# Substitutions in a minibinder against a Bdellovibrionales AhpC/TSA domain protein

The target is an alkyl hydroperoxide reductase subunit C/thiol specific antioxidant domain-containing protein from Bdellovibrionales. The sequence shown may be just one domain of it.

Target sequence: MYRNMQRAAILFLTTFAFTASTWAYESVKSYQENPSSLKVLVFLSKNCPCSRSHVDHLNGLSQKYPNIAFYGVITDFFDKDSEPEIKAYFDSQNFKFPLIKDSEQMLVKKYGALKTPFSVIVQNQSSQEQVLYEGGVSDDHDFPSSTKHYLEENLAALAQGKDPIYKVGKSLGCYIRRF

Starting minibinder, 67 residues: QHPHVSNEEFLQTLKQYAQQAKDLGLEDLYEEIEEIIDDFENNPDEFPQALMFYELDFFQRYLERYQ

Predicted starting complex, target first:
């Protein structure tokens, strides 16, 4: 007894869609146009142990003050590593606030950042900007060893309607590459 | 890459990299290394091992591009 062997193989070809993760960074322009009355910039470098030791502290601050616009500023413009490698590093660090790729180091130059981590508190009123604080996030390269938490103490004062405790803090950490 | 770098070893290696940068005409690199040398000489306690390693690794990789 012969049967026609037409296999109607319904083969579902599972197509592998390799979607490259395109985690989009914020632009410098997006930061500049944000209408928040207080903004915090934190300057960061790839592989910098000083920056890395402050990440959990910075995340905690951004969550504690949800009405303040936090931005991480990626300073690695002149790093010869590929953009995917820089992106992969920062994606792995579990930041809870937006990151800016600072093309041509525009924000680095504007705020005079020299080392990472470096923080700036900016007050924005009617399209006019005032720098309330510039300096380290803390007084140590390694956050667990720090005794003064410049950024946190200033934000706590500002949240109470007071002036910042520090206008300028000690800047420690990894040198920002300018070439 | 370095399990331990003494203060003397860090400074001498930076001076070696600064001389290489100078010999290659890499003015921006030379100036940055000299700034770090000055900062270290004035503030050696501000350079933990991980920071020494970070800075030396950058200069080594940079200078290797010119070999």
């Amino acid at each position: 007894m012969y049967r026609n062997m037409q296999r109607a193989a319904i083969l579902f070809l599972t197509t592998f869609a390799f979607t490259a993760s395109t985690w989009a960074y914020e632009s410098v322009k997006s930061y500049q146009e944000n209408p928040s009355s207080l903004k915090v910039l934190v300057f960061l470098s790839k592989n910098c142990p000083c920056s890395r030791s402050h990440v959990d502290h910075l995340n905690g601050l951004s969550q504690k003050y949800p009405n303040i616009a936090f931005y991480g500023v990626i300073t690695d413009f002149f790093d010869k590593d590929s953009e995917p490698e820089i992106k992969a590093y920062f994606d792995s660090q579990n930041f809870k606030f937006p990151l800016i790729k600072d093309s041509e180091q525009m924000l680095v130059k504007k705020y005079g950042a020299l080392k990472t981590p470096f923080s700036v508190i900016v007050q924005n009123q009617s399209s006019q900007e005032q720098v309330l604080y510039e300096g380290g996030v803390s007084d140590d390269h390694d956050f667990p060893s720090s005794t003064k938490h410049y950024l946190e103490e200033n934000l706590a004062a500002l949240a109470q309607g007071k002036d910042p405790i520090y206008k300028v803090g000690k800047s420690l950490g990894c040198y920002i590459r300018r070439f | 890459q370095h399990p331990h770098v003494s203060n003397e070893e860090f400074l001498q290696t930076l001076k070696q990299y600064a001389q290489q940068a100078k010999d290659l005409g890499l003015e921006d690199l030379y100036e940055e290394i000299e700034e770090i040398i000055d900062d270290f000489e004035n503030n050696p306690d501000e350079f933990p091992q991980a920071l020494m390693f970070y800075e030396l690794d950058f200069f080594q990789r940079y200078l290797e591009r010119y070999q």

The site is mostly loop. It includes the target's stretch from K170 to F179, a patch from N47 to C50, and K115 and H141. The binder faces it with helix 2, helix 3 and the loop between them.

All structures and effects here are computed rather than measured, and real binding may differ. Each round makes one substitution in the parent sequence, the best design so far, and only an improvement is carried forward.

## Round 1: L29A

L29, in the binder's helix 2, rests against the target's F179. The predicted effect of L29A is to strengthen binding, and the variant becomes the parent sequence.

A29 still touches F179. The binder's F59 now reaches that ring too, and its E32 gains a salt bridge to the target's R178. The smaller side chain probably leaves room for F179 to settle between the helices.

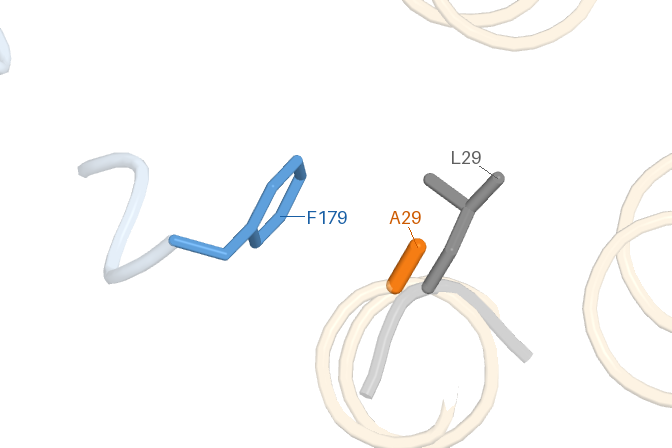
L29A beside the target's F179, with the old side chain gray, the new one orange and target residues blue, as in all close-ups. Throughout, dashed lines are the polar contacts of just the one model drawn; only those that persist from model to model count as bonds in the text.

## Round 2: E32Y

The binder's E32, in helix 2, lies against the target's R177 and F179 and forms salt bridges with R177 and R178. The E32Y variant is expected to be far less able to bind the target.

No reliable bound arrangement emerges, so the tyrosine's contacts cannot be read. Its bulky ring may not fit where a slender polar side chain does.

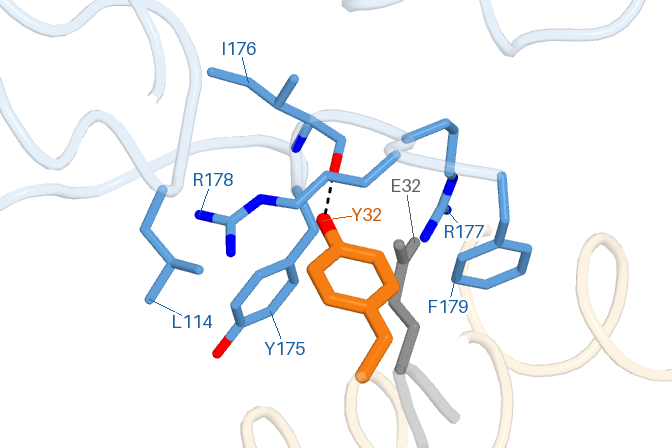
E32Y with the target's L114 and Y175 through F179.

## Round 3: D39E

D39, in the binder's helix 2, makes a salt bridge with the target's K115 and a hydrogen bond to Y175. After D39E, the computed affinity is about the same, so D39 stays.

E39 keeps both interactions, although a few contacts elsewhere drop out, including the bridge from the binder's E32 to the target's R178. A carboxylate of either length seems to serve.

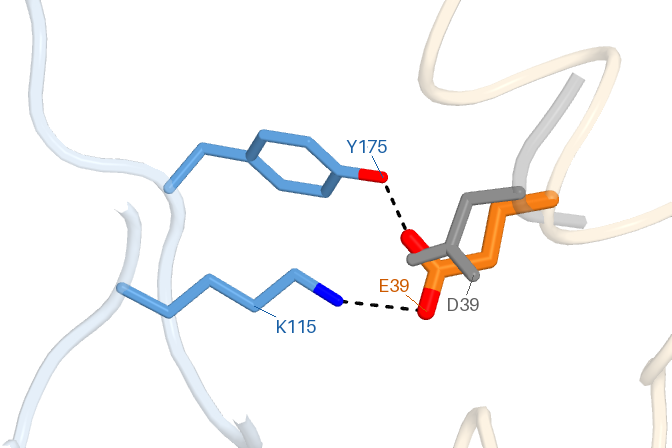
D39E with the target's K115 and Y175.

## Round 4: F59E

F59, in the binder's helix 3, presses against the target's R177 and F179. With F59E, the binder is predicted to bind far more weakly than the parent sequence.

E59 finds no lasting partner on the target, and the binder docks differently. Despite the nearby arginine, an acid does not replace the ring, which likely supplies a nonpolar surface for F179 and the R177 side chain.

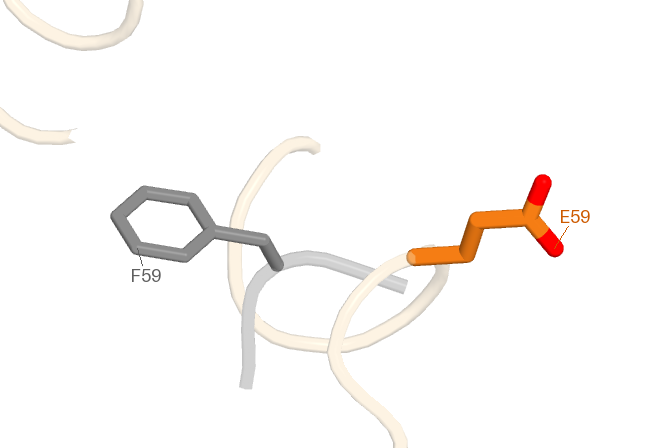
F59E with the old binder overlaid on the new pose and no target residues drawn.

## Round 5: Y54R

The binder's Y54, in helix 3, covers the target's N47, C48, P49 and C174. The modelled effect of Y54R is to weaken binding greatly.

R54 still touches C174, hydrogen bonds to the backbone of N47 and Y175, and forms a salt bridge with the target's D79. However, it sits near the positive R177, and the binder loses the A50 contact with P49 and the E55 hydrogen bond to Y175. The new polar links apparently cannot make up for the lost ring and the likely repulsion.

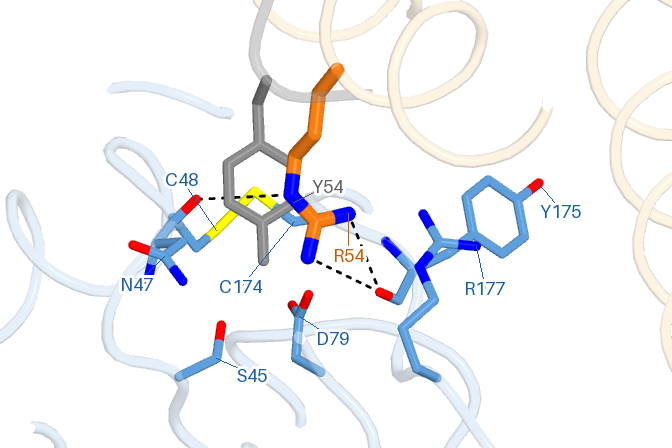
Y54R with the target's N47, C48, D79, C174, Y175 and R177.

## Round 6: E32Q

The binder's E32 still touches the target's R177 and F179 and pairs its charge with R177 and R178. The E32Q variant is predicted to be better able to bind the target, and it becomes the parent sequence, alongside L29A.

Q32 gives up the salt bridges, lies against Y175 and F179, and hydrogen bonds to R177 and the backbone of I176. An amide can donate a hydrogen bond to a backbone carbonyl, which a charged carboxylate cannot. Taken with E32Y, this suggests that size and hydrogen bonding matter more here than charge.

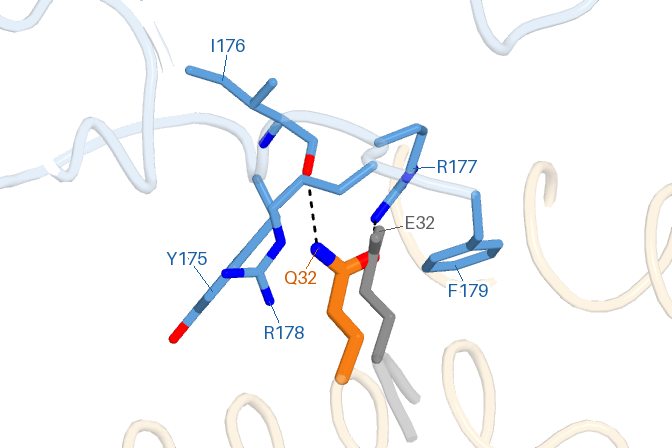
E32Q with the target's Y175, I176, R177, R178 and F179.

## Round 7: P48N

P48, in the binder's loop, leans on the target's H141. After P48N, the expected affinity is essentially unchanged, and the proline is retained.

N48 touches H141 as well. This contact does not appear to need proline's rigid ring.

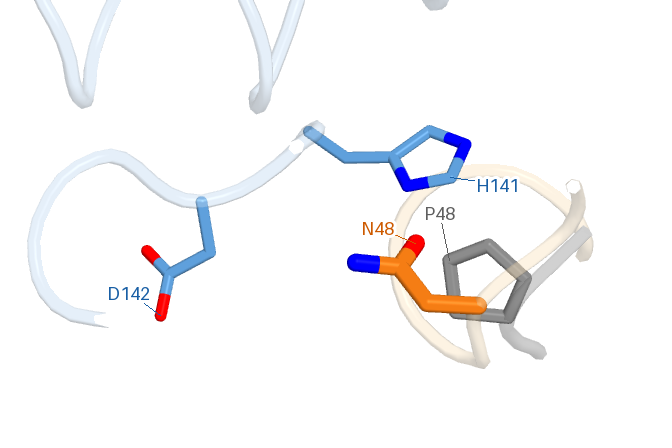
P48N with the target's H141 and D142.

## Round 8: F58W

The binder's F58, in helix 3, sits against the target's R177 and F179. With F58W, the binder is modelled to bind about as strongly as the parent sequence, which stays in place.

W58 keeps the same partners, and the binder's R65 gains a salt bridge to the target's D79. There seems to be room for a larger aromatic ring, but no clear reward for it.

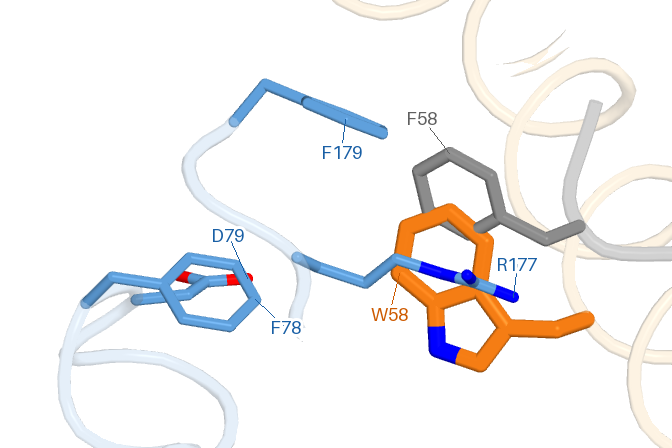
F58W with the target's F78, D79, R177 and F179.

## Round 9: L51V

L51, in the binder's helix 3, contacts the target's G173 and C174. The predicted effect of L51V is to leave binding much as it is, so L51 stays.

The shorter V51 touches H141 instead, while the binder's D39 comes to rest against the target's Y175. One modest contact may simply be traded for another.

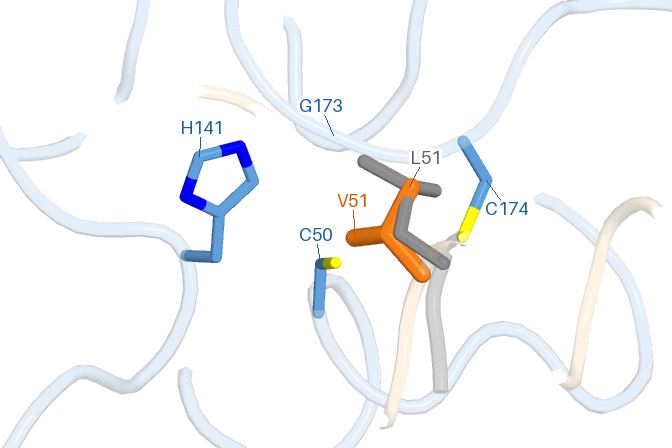
L51V with the target's C50, H141, G173 and C174.

## Round 10: I36P

I36, in the binder's helix 2, nestles against the target's Y175. The I36P variant is expected to be much less able to bind the target.

P36 still touches Y175, and the binder's F47 joins it. But Q32 swings toward the target's R178, losing its contact with Y175 and its hydrogen bonds to I176 and R177. Isoleucine's nonpolar bulk probably helps hold this arrangement, and proline, which lacks a backbone NH, may also distort the helix.

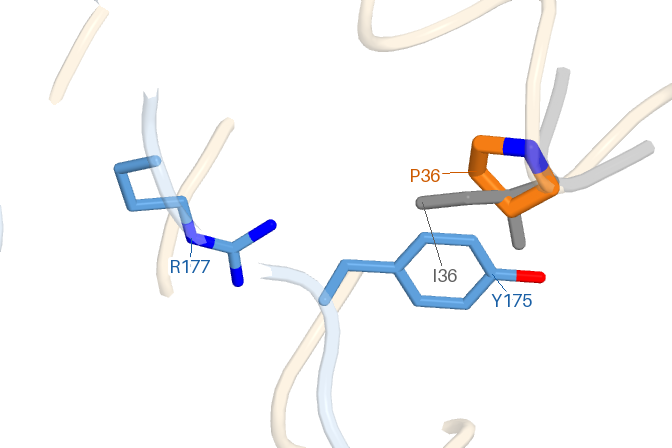
I36P with the target's Y175 and R177.

## Round 11: Y62L

The binder's Y62, in helix 3, meets the target's F179. After Y62L, the computed affinity is far lower.

L62 has no stable contact with the target. The binder's A29 also loses F179, and Q32 loses Y175 and its hydrogen bond to I176. Being hydrophobic is apparently not enough here, and tyrosine's reach and flat ring may keep F179 seated.

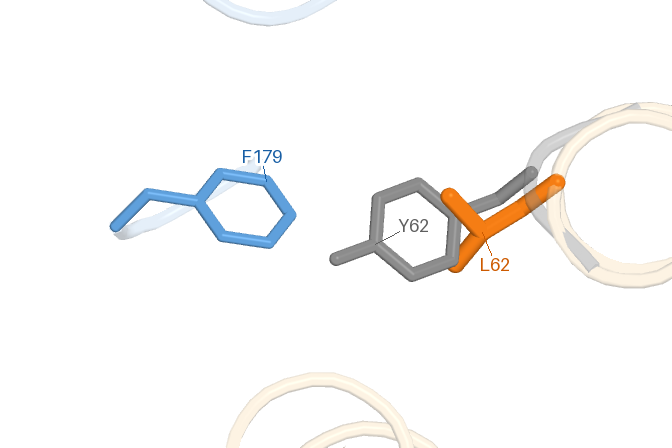
Y62L with the target's F179.

## Round 12: E35Y

E35, in the binder's helix 2, only grazes the target's Y175 in the parent sequence. With E35Y, the binder is predicted to bind about as strongly as before, so the substitution is not kept.

Y35 lies against the target's L114 and Y175. The added contact brings no evident gain, perhaps because it is at the rim of the interface.

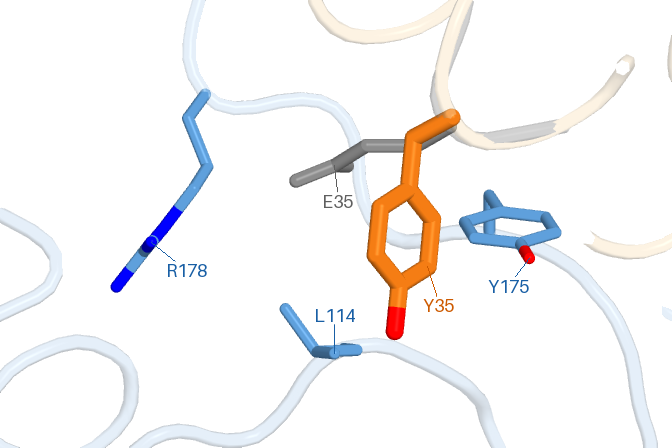
E35Y with the target's L114, Y175 and R178.

## Round 13: D28K

The binder's D28, in helix 2, borders the target's F179. The modelled effect of D28K is to leave binding roughly as it is, and D28 remains.

K28 touches F179 too. Tolerance of a charge reversal suggests that this contact depends little on the charged tip, which probably faces solvent.

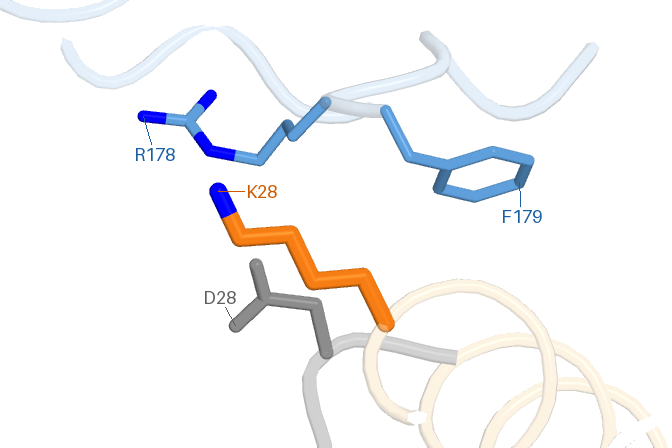
D28K with the target's R178 and F179.

## Round 14: I36D

I36 is the helix 2 residue of the binder that rests on the target's Y175. The I36D variant is predicted to be far less able to bind the target.

D36 keeps touching Y175, adds a backbone hydrogen bond with it and forms a salt bridge with R178. Yet the binder shifts: Q32 loses Y175 and its hydrogen bond to R177, and E46 loses its salt bridge to the target's K170. As with proline, removing isoleucine pulls Q32 out of place, which points to a need for a sizeable nonpolar side chain.

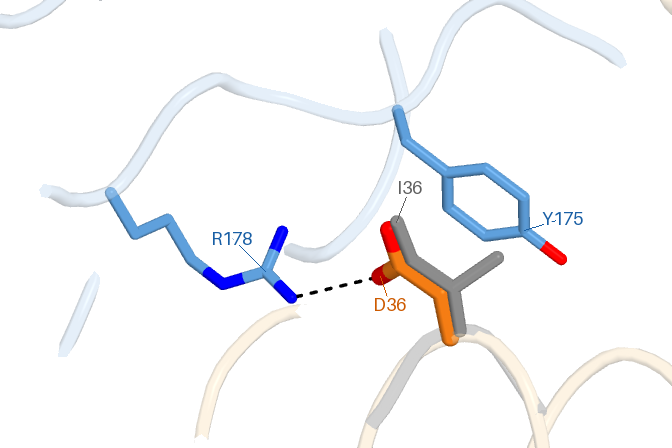
I36D with the target's Y175 and R178, the old binder overlaid on the new pose.

## Round 15: A50K

A50, in the binder's helix 3, touches the target's P49. After A50K, the expected affinity is about the same, and the parent sequence is unchanged.

K50 keeps that contact, and the binder's E35 settles against the target's Y175. The long, charged side chain can probably extend into solvent.

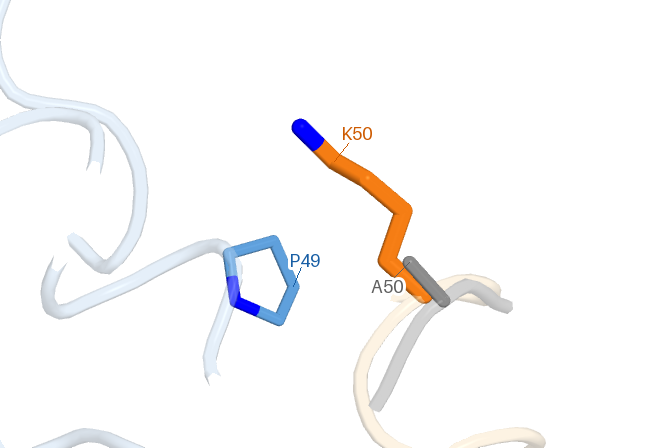
A50K with the target's P49.

## Round 16: A50H

The binder's A50 again starts out against the target's P49. With A50H, the binder is computed to bind about as strongly as the parent sequence, so alanine stays.

H50 touches both P49 and H141. The binder's E46 and L51 also pick up contacts with the target's K170 and C50, respectively. With alanine, lysine and histidine faring alike, the position looks permissive.

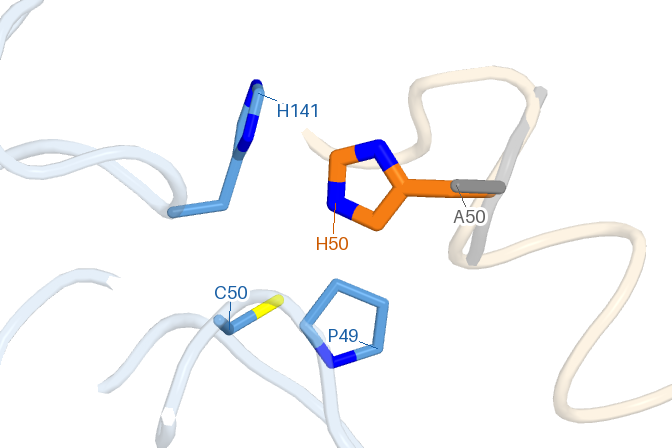
A50H with the target's P49, C50 and H141.

## Round 17: Y54G

In the current parent sequence, the binder's Y54 covers the target's N47, C48 and C174. The predicted effect of Y54G is to weaken binding sharply.

G54 leaves that patch bare and only brushes R177. The changes reach helix 2, where A29 loses the target's F179 and Q32 loses Y175 and its bond to I176. Glycine may loosen the helix, but the similar result with arginine suggests that the missing ring is the shared cause.

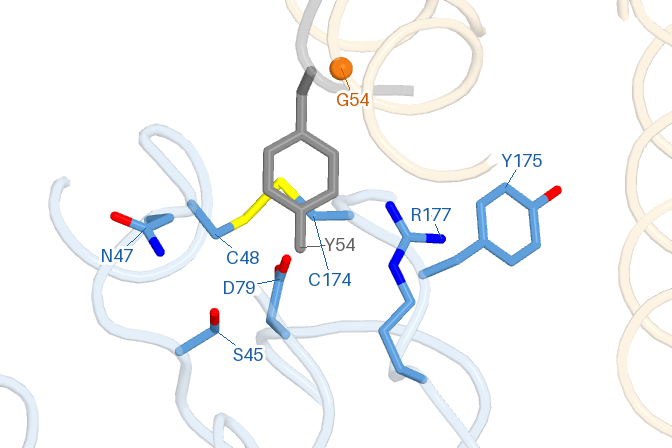
Y54G with the target's N47, C48, C174, Y175 and R177.

## Round 18: F58A

F58, in the binder's helix 3, lies against the target's R177 and F179. The F58A variant is expected to be much less able to bind the target.

A58 hardly reaches R177 and loses F179, while the binder's R61 ends up near the like-charged K80 of the target. Since tryptophan is tolerated and alanine is not, the position probably needs a large side chain to cover this surface.

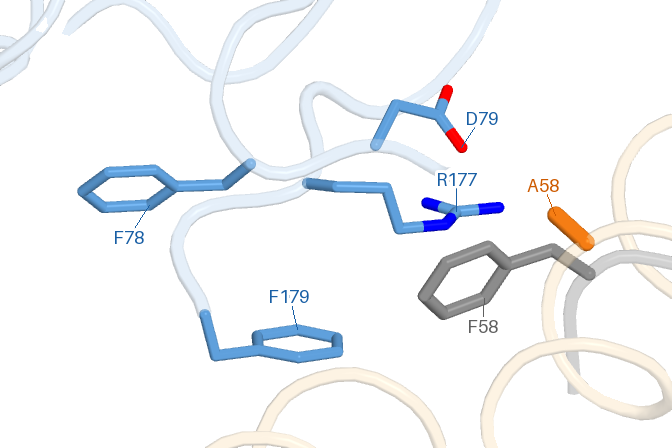
F58A with the target's F78, D79, R177 and F179.

## The resulting design

The best design carries L29A and E32Q. It is predicted to bind far better than the starting sequence, and its interface is modelled with confidence.

Final sequence: QHPHVSNEEFLQTLKQYAQQAKDLGLEDAYEQIEEIIDDFENNPDEFPQALMFYELDFFQRYLERYQ

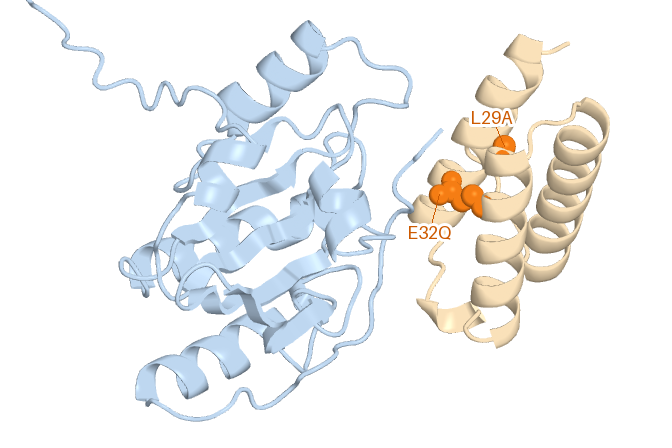
The whole final complex, with the target pale blue, the binder pale orange and the side chains that differ from the start as orange spheres.

## What this target wants from a binder

The predictions favor a binder that encloses the target's Y175, R177 and F179 between two helices. On helix 3, they favor aromatic rings: F58 (or tryptophan) and F59 against R177 and F179, Y62 against F179, and Y54 over the target's N47, C48 and C174. On helix 2, they favor a small alanine at 29, a hydrogen-bonding glutamine at 32 and a nonpolar isoleucine at 36 against Y175.

Salt bridges flank this core. Either acid works in the models at binder position 39, facing the target's K115. The binder's E46 and E55 pair with the target's K170 and R177, though neither is tested by substitution. Binder positions 28, 35, 48, 50 and 51 accept the replacements tried without a predicted gain.

The predictions argue against tyrosine at binder position 32, proline or aspartate at 36, and swapping the helix 3 rings for small, charged or aliphatic side chains. Although the site is rich in positive charge, new salt bridges in these models do not repay the loss of close nonpolar contact.